The target is a DUF1993 domain-containing protein from Phenylobacterium sp. Its binding site is mostly helical, with nonpolar side chains among charged ones and loops around the edges. The binder is a 63-residue minibinder with two helices.

Target sequence: MNPLSFQAMVVINFSKQWPARVAGLEVPESIDETLDLAGYKAEIAKAKDWLAGLTAEKLAGREDVPVTFNLGMMEPTLPGQTWLTGFSTTNVYFHLSIAYAILRARGVPLGKPDMFAGGL

Starting binder sequence: MRSPWSRLSRAERRRIAENLLFRALAEDPDAQASLGRLLSALAELGYTVAEVDRGGRPFPPPQ

Folding the sequences together gives this model.
């Protein structure tokens, strides 16, 4: 199982990179997995700011634009909507859940409400 | 669930693009906020990501 640092890196990277890829924008660089807590929190803040600048105009017409990406064993070409809503969102929450589980297993006093910190 | 992308009208494409922006603005930032909360809980105990990555027994309860 990949460590907490890897899980945090995927959540942060995918949140920016897949919207950028689908929108046809310059794709933000991947963050380093070797950051300290303050480093990861700074990258979270930067990703939120990046997403706040994303507009409907940037995504208009992108839903069916094919995007090809190398996943290792395969290199599928899929519509932009499929990459975002199917692949990226699923991966973001999958790795967030693993980060939660790692911390719970180490005794950090977390509950399910902590997974909804963005609000309901 | 799935619709043929090539048959969508301009209005349907706009609606889908608005839905994609909503997901980027609502769902991905929400996951970022939750990740931030998880890391803050770790920091409240005084432990580091590197300590967690090394593995080991559960941390002691806070005082």
């Amino acid at each position: 199982m990949n460590p907490l640092s890897f899980q945090a890196m995927v959540v942060i990277n995918f949140s920016k990179q897949w919207p950028a890829r689908v929108a046809g924008l310059e794709v933000p660089e991947s963050i380093d997995e070797t950051l300290d807590l303050a480093g990861y929190k700074a990258e979270i803040a930067k990703a939120k700011d990046w997403l706040a600048g994303l507009t409907a105009e940037k995504l208009a017409g992108r839903e069916d634009v094919p995007v090809t990406f190398n996943l290792g064993m395969m290199e599928p070409t899929l519509p932009g909507q499929t990459w975002l809503t199917g692949f990226s969102t699923t991966n973001v929450y999958f790795h967030l859940s693993i980060a939660y589980a790692i911390l719970r297993a180490r005794g950090v006093p977390l509950g399910k409400p902590d997974m909804f910190a963005g609000g309901l | 669930m799935r619709s043929p992308w090539s048959r969508l009208s301009r209005a349907e494409r706009r609606r889908i693009a608005e839905n994609l922006l909503f997901r980027a603005l609502a769902e991905d930032p929400d996951a970022q906020a939750s990740l931030g909360r998880l890391l803050s809980a770790l920091a409240e105990l005084g432990y580091t990501v590197a300590e967690v990555d090394r593995g080991g027994r559960p941390f002691p309860p806070p005082q």

All structures here are computed, and every verdict on whether binding rises, falls or holds comes from calculation rather than experiment. Each variant mutates the baseline, meaning the best binder so far.

What does E51W do to a second-helix glutamate that only grazes target R106? It is predicted to be severely damaging, and the variant has no reliable pose. So faint an original contact does not explain the loss, though tryptophan may be too bulky here.

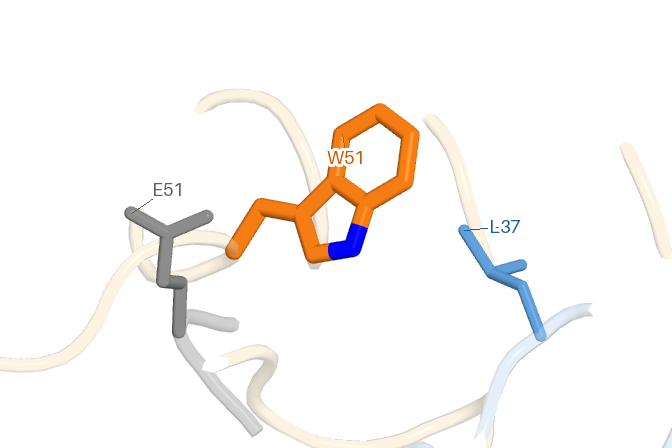
E51W overlaid on the earlier pose near target L37, with the old side chain gray, the new one orange and target residues blue. The close-ups each come from a single predicted structure, whose polar contacts are dashed; a bond that most other predictions lack is treated as absent in the text.

How do L35A, L45A and P58K fare together? In the first helix, L35 nestles among target A8, V11, I12, I44 and L96, while L45 meets target V108 and P109; the loop residue P58 rests on target R106. The variant comes out behind in the prediction. A35 only brushes its neighbors, A45 keeps just V108, and K58 hardly reaches R106. Lost nonpolar packing is a likely cause, though no single mutation can be blamed.

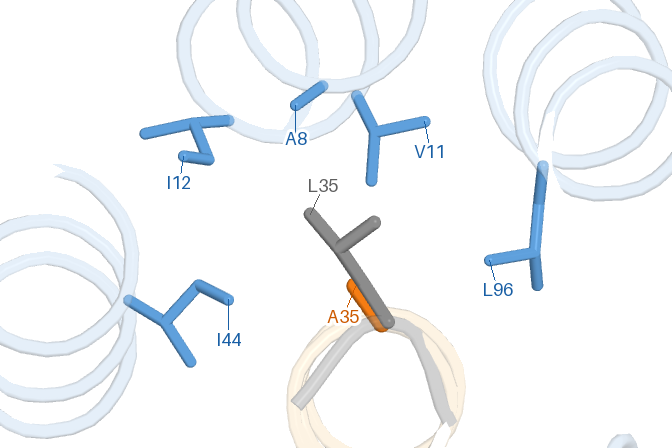
L35A with target A8, V11, I12, I44 and L96.

What about A31V, L39F and A41G, all in the first helix? A31 lies against target Y93, L39 against target L37 and Y40, and A41 just skims target V108 and L110. The combination is far inferior by the score and yields no dependable pose. The larger side chains may crowd the interface, or glycine may loosen the helix.

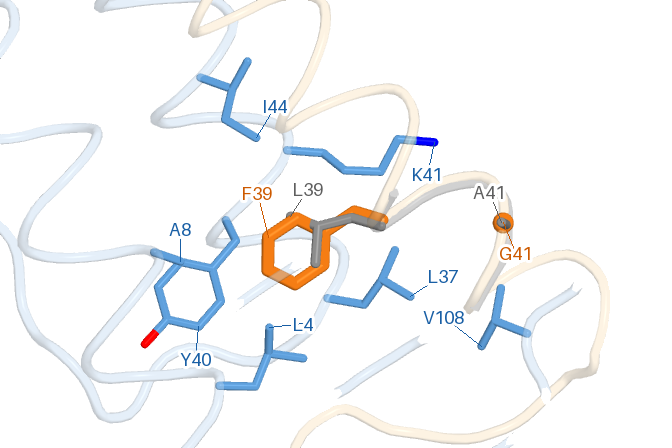
L39F and A41G among target residues including L37, Y40, K41 and V108.

What happens with L20H, at a first-helix leucine touching target E63 and Q81? The mutation is predicted to be tolerated, with no real gain. Histidine makes no lasting contact, suggesting that the leucine contributes little.

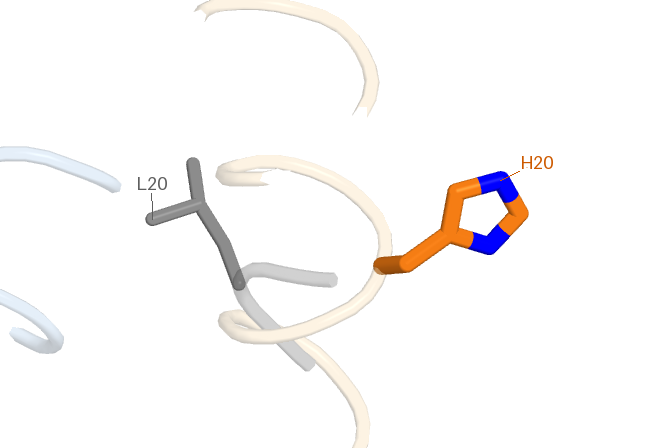
L20H with the old binder overlaid on the new pose and no target residue close enough to draw.

How does L35Y alone affect the leucine enclosed by target A8, V11, I12, I44 and L96? The variant falls far behind in the prediction and cannot be placed with confidence. This nonpolar pocket probably suits leucine's size and shape, with little room for a ring and its polar hydroxyl.

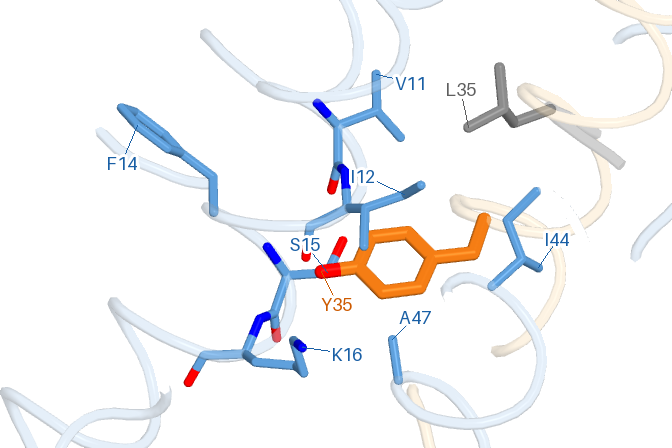
L35Y overlaid on the earlier pose near target V11, I12, S15 and I44.

What does W5F change at a loop tryptophan with no persistent target contact? The score is essentially level. Phenylalanine also stays off the target, so ring size seems unimportant here.

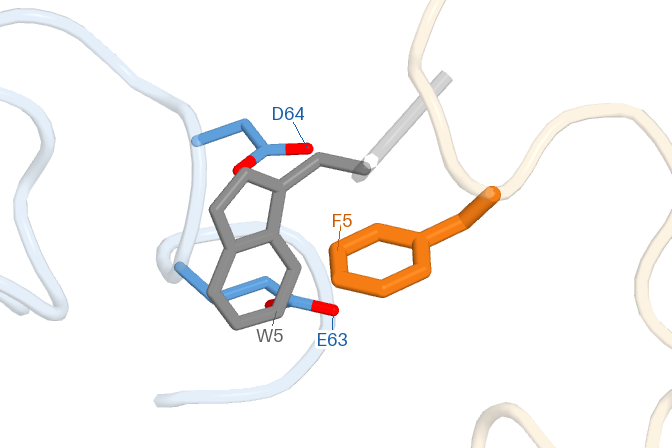
W5F near target E63 and D64, with the old binder overlaid on the new pose.

What comes of L35I, L39I and V52I? L35 occupies its pocket and L39 meets target L37 and Y40, while V52 in the second helix touches target L4 and L103 and hydrogen-bonds through its backbone to target R106. The set is predicted to be highly damaging, with no trustworthy pose. Isoleucine branches next to the backbone, so it may fit leucine sites poorly, and it is larger than valine. These effects cannot be separated.

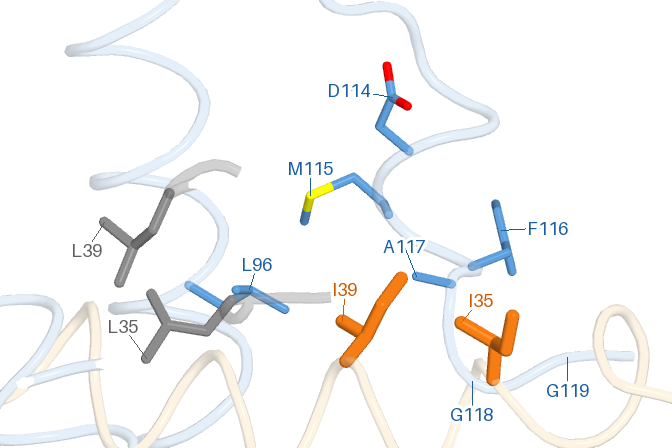
L39I and L35I overlaid on the earlier pose, with target L96 and D114 through G119.

And W5K, which puts a charge at the noncontacting loop position? Predicted binding is about unchanged. Lysine finds no steady partner either, consistent with a position outside the interface.

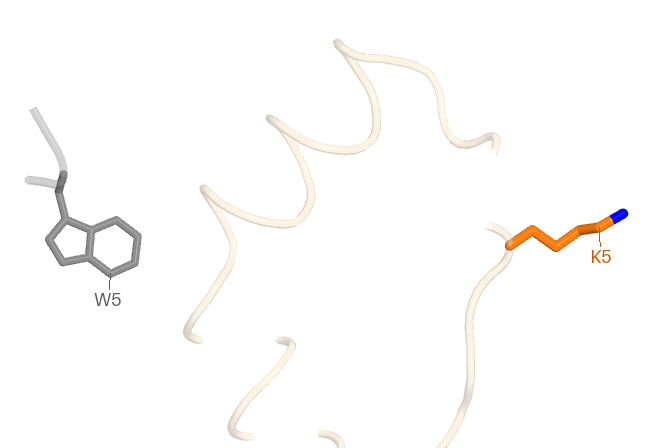
W5K with the old binder overlaid on the new pose and no target residue within drawing range.

How does L21I fare, where the first-helix leucine leans on target L54, T55, A56 and L59? It comes out roughly even in the prediction. Isoleucine keeps L59 and otherwise meets target E63, Q81 and L84, apparently trading one patch for a comparable one.

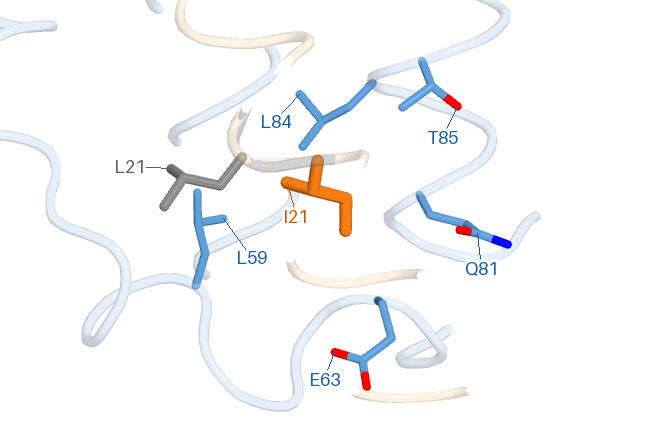
L21I with target L59, E63, Q81, L84 and T85, the old binder overlaid on the new pose.

What is the effect of Q32L? This first-helix glutamine lies against target I12, S15, A47 and K48, hydrogen-bonding to S15 and the backbone of target V11. The variant is superior by the score and becomes the baseline. Leucine gives up the hydrogen bonds but keeps the packing and adds target I44, so this largely nonpolar spot probably prefers a hydrocarbon side chain. The pose also shifts, which may contribute: binder F22 gains target V22, L59 and R62, while binder E27, D28 and P29 lose contacts.

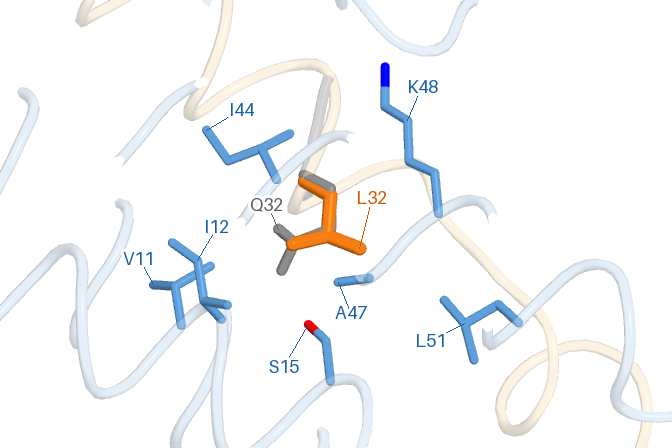
Q32L with target V11, I12, S15, I44, A47 and K48.

What follows from R7S, A33D and L38F? The loop residue R7 has no stable contact; in the first helix, A33 grazes target K48, A117 and G118, and L38 sits on target A99, Y100 and L110. Together they are predicted to be neutral, and the baseline stays. S7 remains free, D33 forms a salt bridge with K48, and F38 spreads to target L96, L103, D114 and M115. Binder L35 loses L96, which may offset the additions.

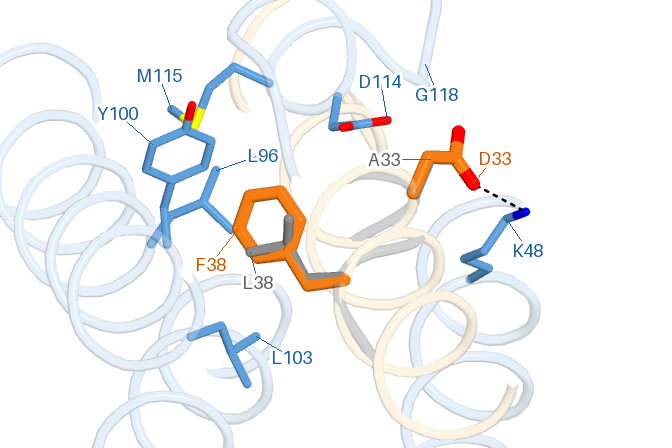
L38F and A33D with target residues including K48, L96, Y100 and M115.

What about D53T? This second-helix aspartate touches target P3 and hydrogen-bonds to the backbone of target L4 and S5, as well as to the S5 side chain. The variant is markedly inferior by the score. Threonine touches P3 and S5 but makes none of those bonds, and the pose moves, costing binder F22 its new contacts. The carboxylate probably caps the start of the target helix, where backbone NH groups need partners.

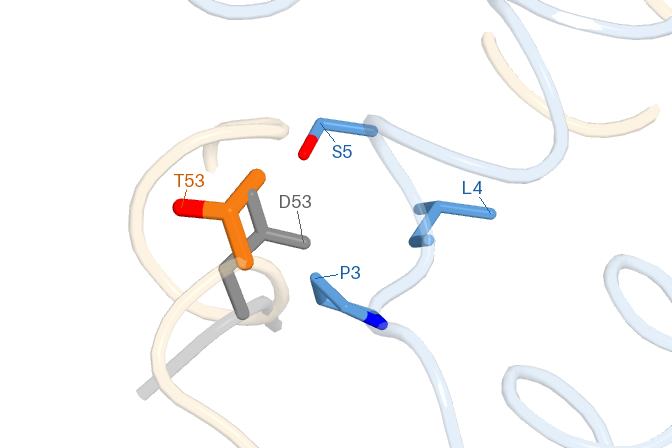
D53T with target P3, L4 and S5.

How does V52W play out at the valine that meets target L4 and L103 and bonds through its backbone to target R106? It lands far behind in the prediction. Tryptophan keeps L4 and L103 and lies against R106 and target V108, but the hydrogen bond disappears, and binder L42, L45 and V49 lose contacts. The ring may wedge neighboring residues away from the target.

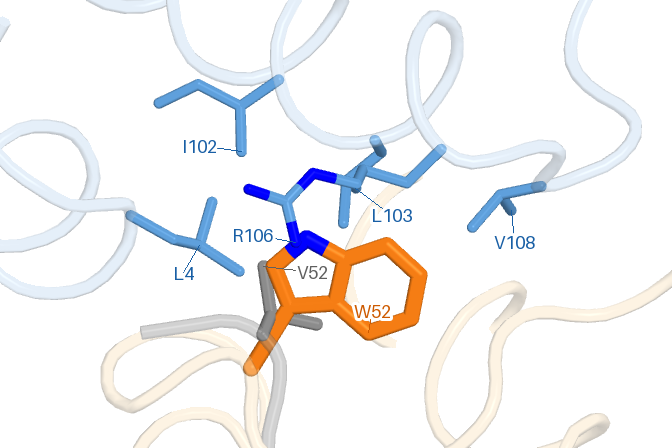
V52W with target L4, I102, L103, R106 and V108.

What do E27R, L42V and F59I do jointly? In the first helix, E27 skims target L51 and L54, and L42 touches target L37 and L103; the loop residue F59 rests on target R106, sharing a backbone-to-backbone hydrogen bond. The trio is predicted to be tolerated but is not carried forward. R27 bonds to the backbone of target A52 and L54, V42 keeps only L103, and I59 preserves both interactions with R106. Small gains and losses may cancel.

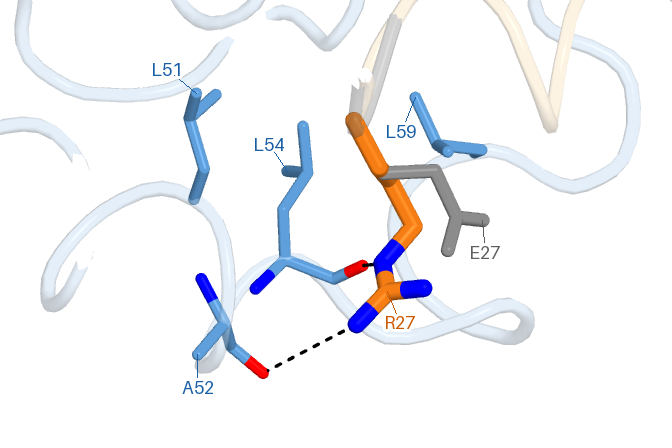
E27R with target L51, A52, L54 and L59.

What happens with N19H, L38S and D53I? N19 in the first helix touches target E63, L38 covers target A99, Y100 and L110, and D53 bonds to target L4 and S5. The score drops steeply, and no convincing pose emerges. Isoleucine cannot replace aspartate's hydrogen bonds, and serine is small and polar for a greasy patch. Either could matter, and N19H cannot be judged separately.

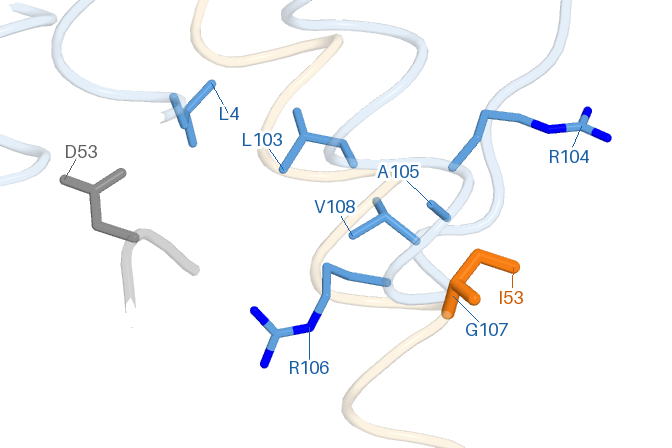
D53I overlaid on the earlier pose, with target L4 and L103 through V108.

How do A26G, S34H and F59E fare? In the first helix, A26 meets target L59 and L84, while S34 touches target L96 and M115 and hydrogen-bonds to the backbone of M115 and target A117; F59 holds target R106. The combination is predicted to be very damaging. The pose shifts, G26 and E59 have no steady contacts, and H34 keeps the bond to M115 but loses the one to A117. Glutamate finds no salt bridge with R106, although blame remains open among the mutations.

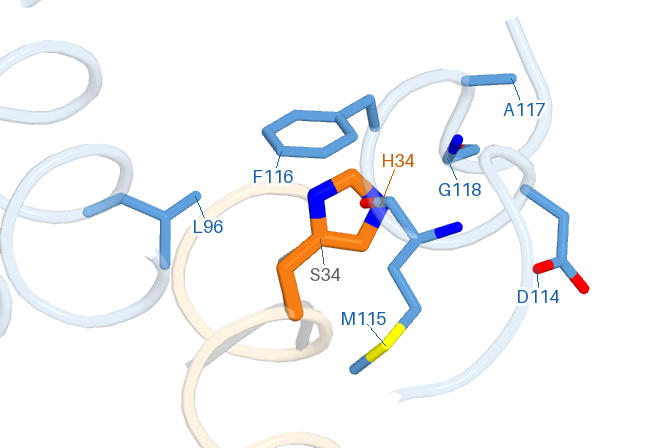
S34H with target L96 and D114 through G118.

And R37K, L42Y and P58Q? R37 in the first helix touches target A117 and forms a salt bridge with target D114, L42 meets target L37 and L103, and P58 lies on target R106. This variant is greatly inferior by the score and lacks a credible pose. Lysine keeps the charge but has less reach, tyrosine adds bulk, and glutamine loses proline's rigidity; any of these might be responsible.

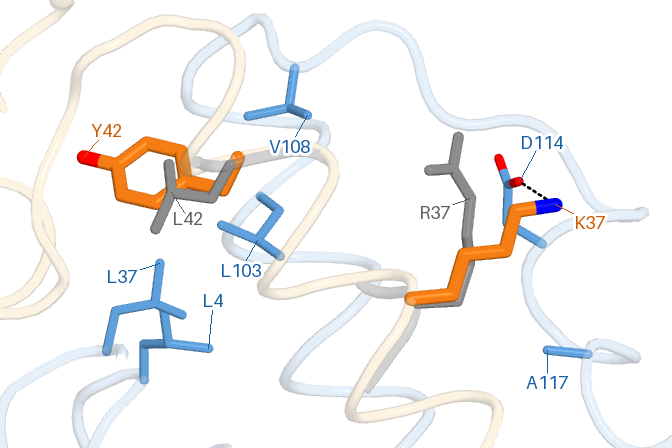
R37K and L42Y with target residues including L37, L103, D114 and A117.

What comes of L25I, P29E and L45R in the first helix? L25 touches target T85, P29 grazes target K48 and L51, and L45 sits on target V108 and P109. The set is predicted to be advantageous and becomes the baseline. I25 meets target P19, L51 and L54, E29 settles against L51, and R45 keeps P109 while hydrogen-bonding to the backbone of target G107. Better nonpolar packing, the new bond or removal of a helix-straining proline could each help, but none is isolated.

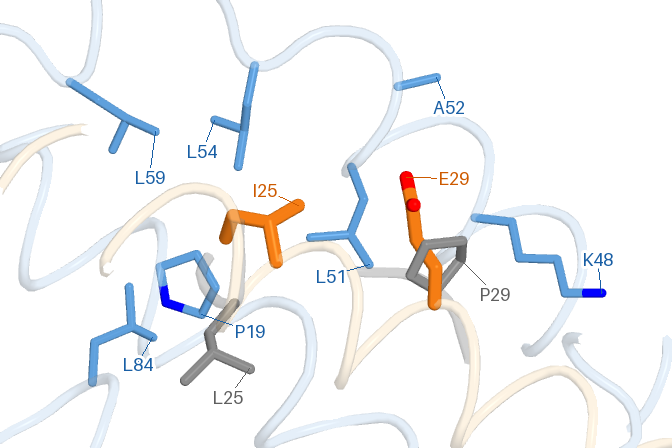
L25I and P29E with target residues including P19, K48, L51 and L54.

What does L38F do by itself, where leucine rests on target A99, Y100 and L110? It comes out about level in the prediction and is not kept. Phenylalanine retains those partners and adds target L96, L103, D114 and M115. The patch seems to accept either nonpolar side chain, with wider contact bringing no evident benefit.

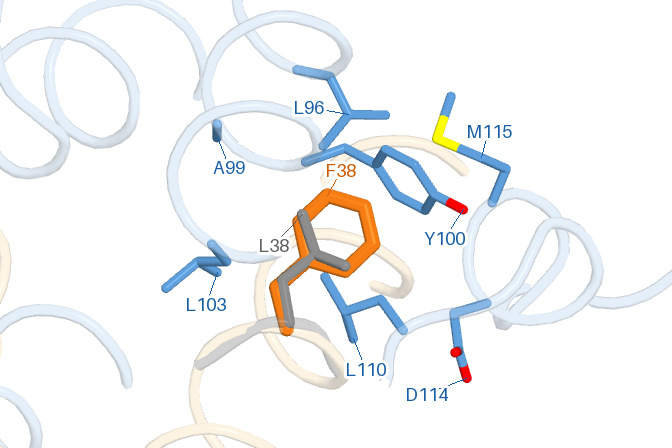
L38F with target L96, A99, Y100, L103, L110, D114 and M115.

The best design overall carries L25I, P29E, Q32L and L45R. It comes out far ahead of the start in the prediction, and its interface is modelled with confidence.

Final binder sequence: MRSPWSRLSRAERRRIAENLLFRAIAEDEDALASLGRLLSALAERGYTVAEVDRGGRPFPPPQ

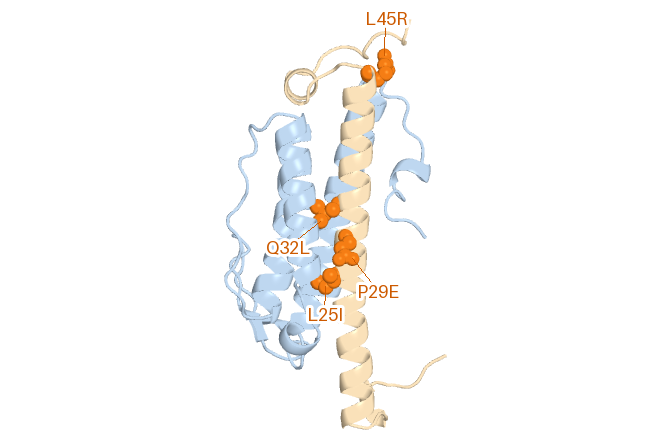
The final complex, with the target pale blue, the binder pale orange and side chains that differ from the start as orange spheres.

For this target, the predictions favor a binder helix with well-fitted nonpolar side chains: leucine at 32 and 35 against target I12 and I44, leucine or phenylalanine at 38 by target Y100, and a compact valine at 52 between target L4 and L103. Among polar contacts, binder D53 at the start of the target helix has the clearest support. Binder S34, R37 and the backbone bonds to target R106 persist in the best model, though their individual worth is untested, and I25, E29 and R45 are favored only as a group. Binder positions 5, 20 and 21 accept the substitutions tried. The predictions argue against large aromatic rings at binder positions 35, 51 and 52, against giving up the aspartate at 53, and against assuming that more contacts mean tighter binding.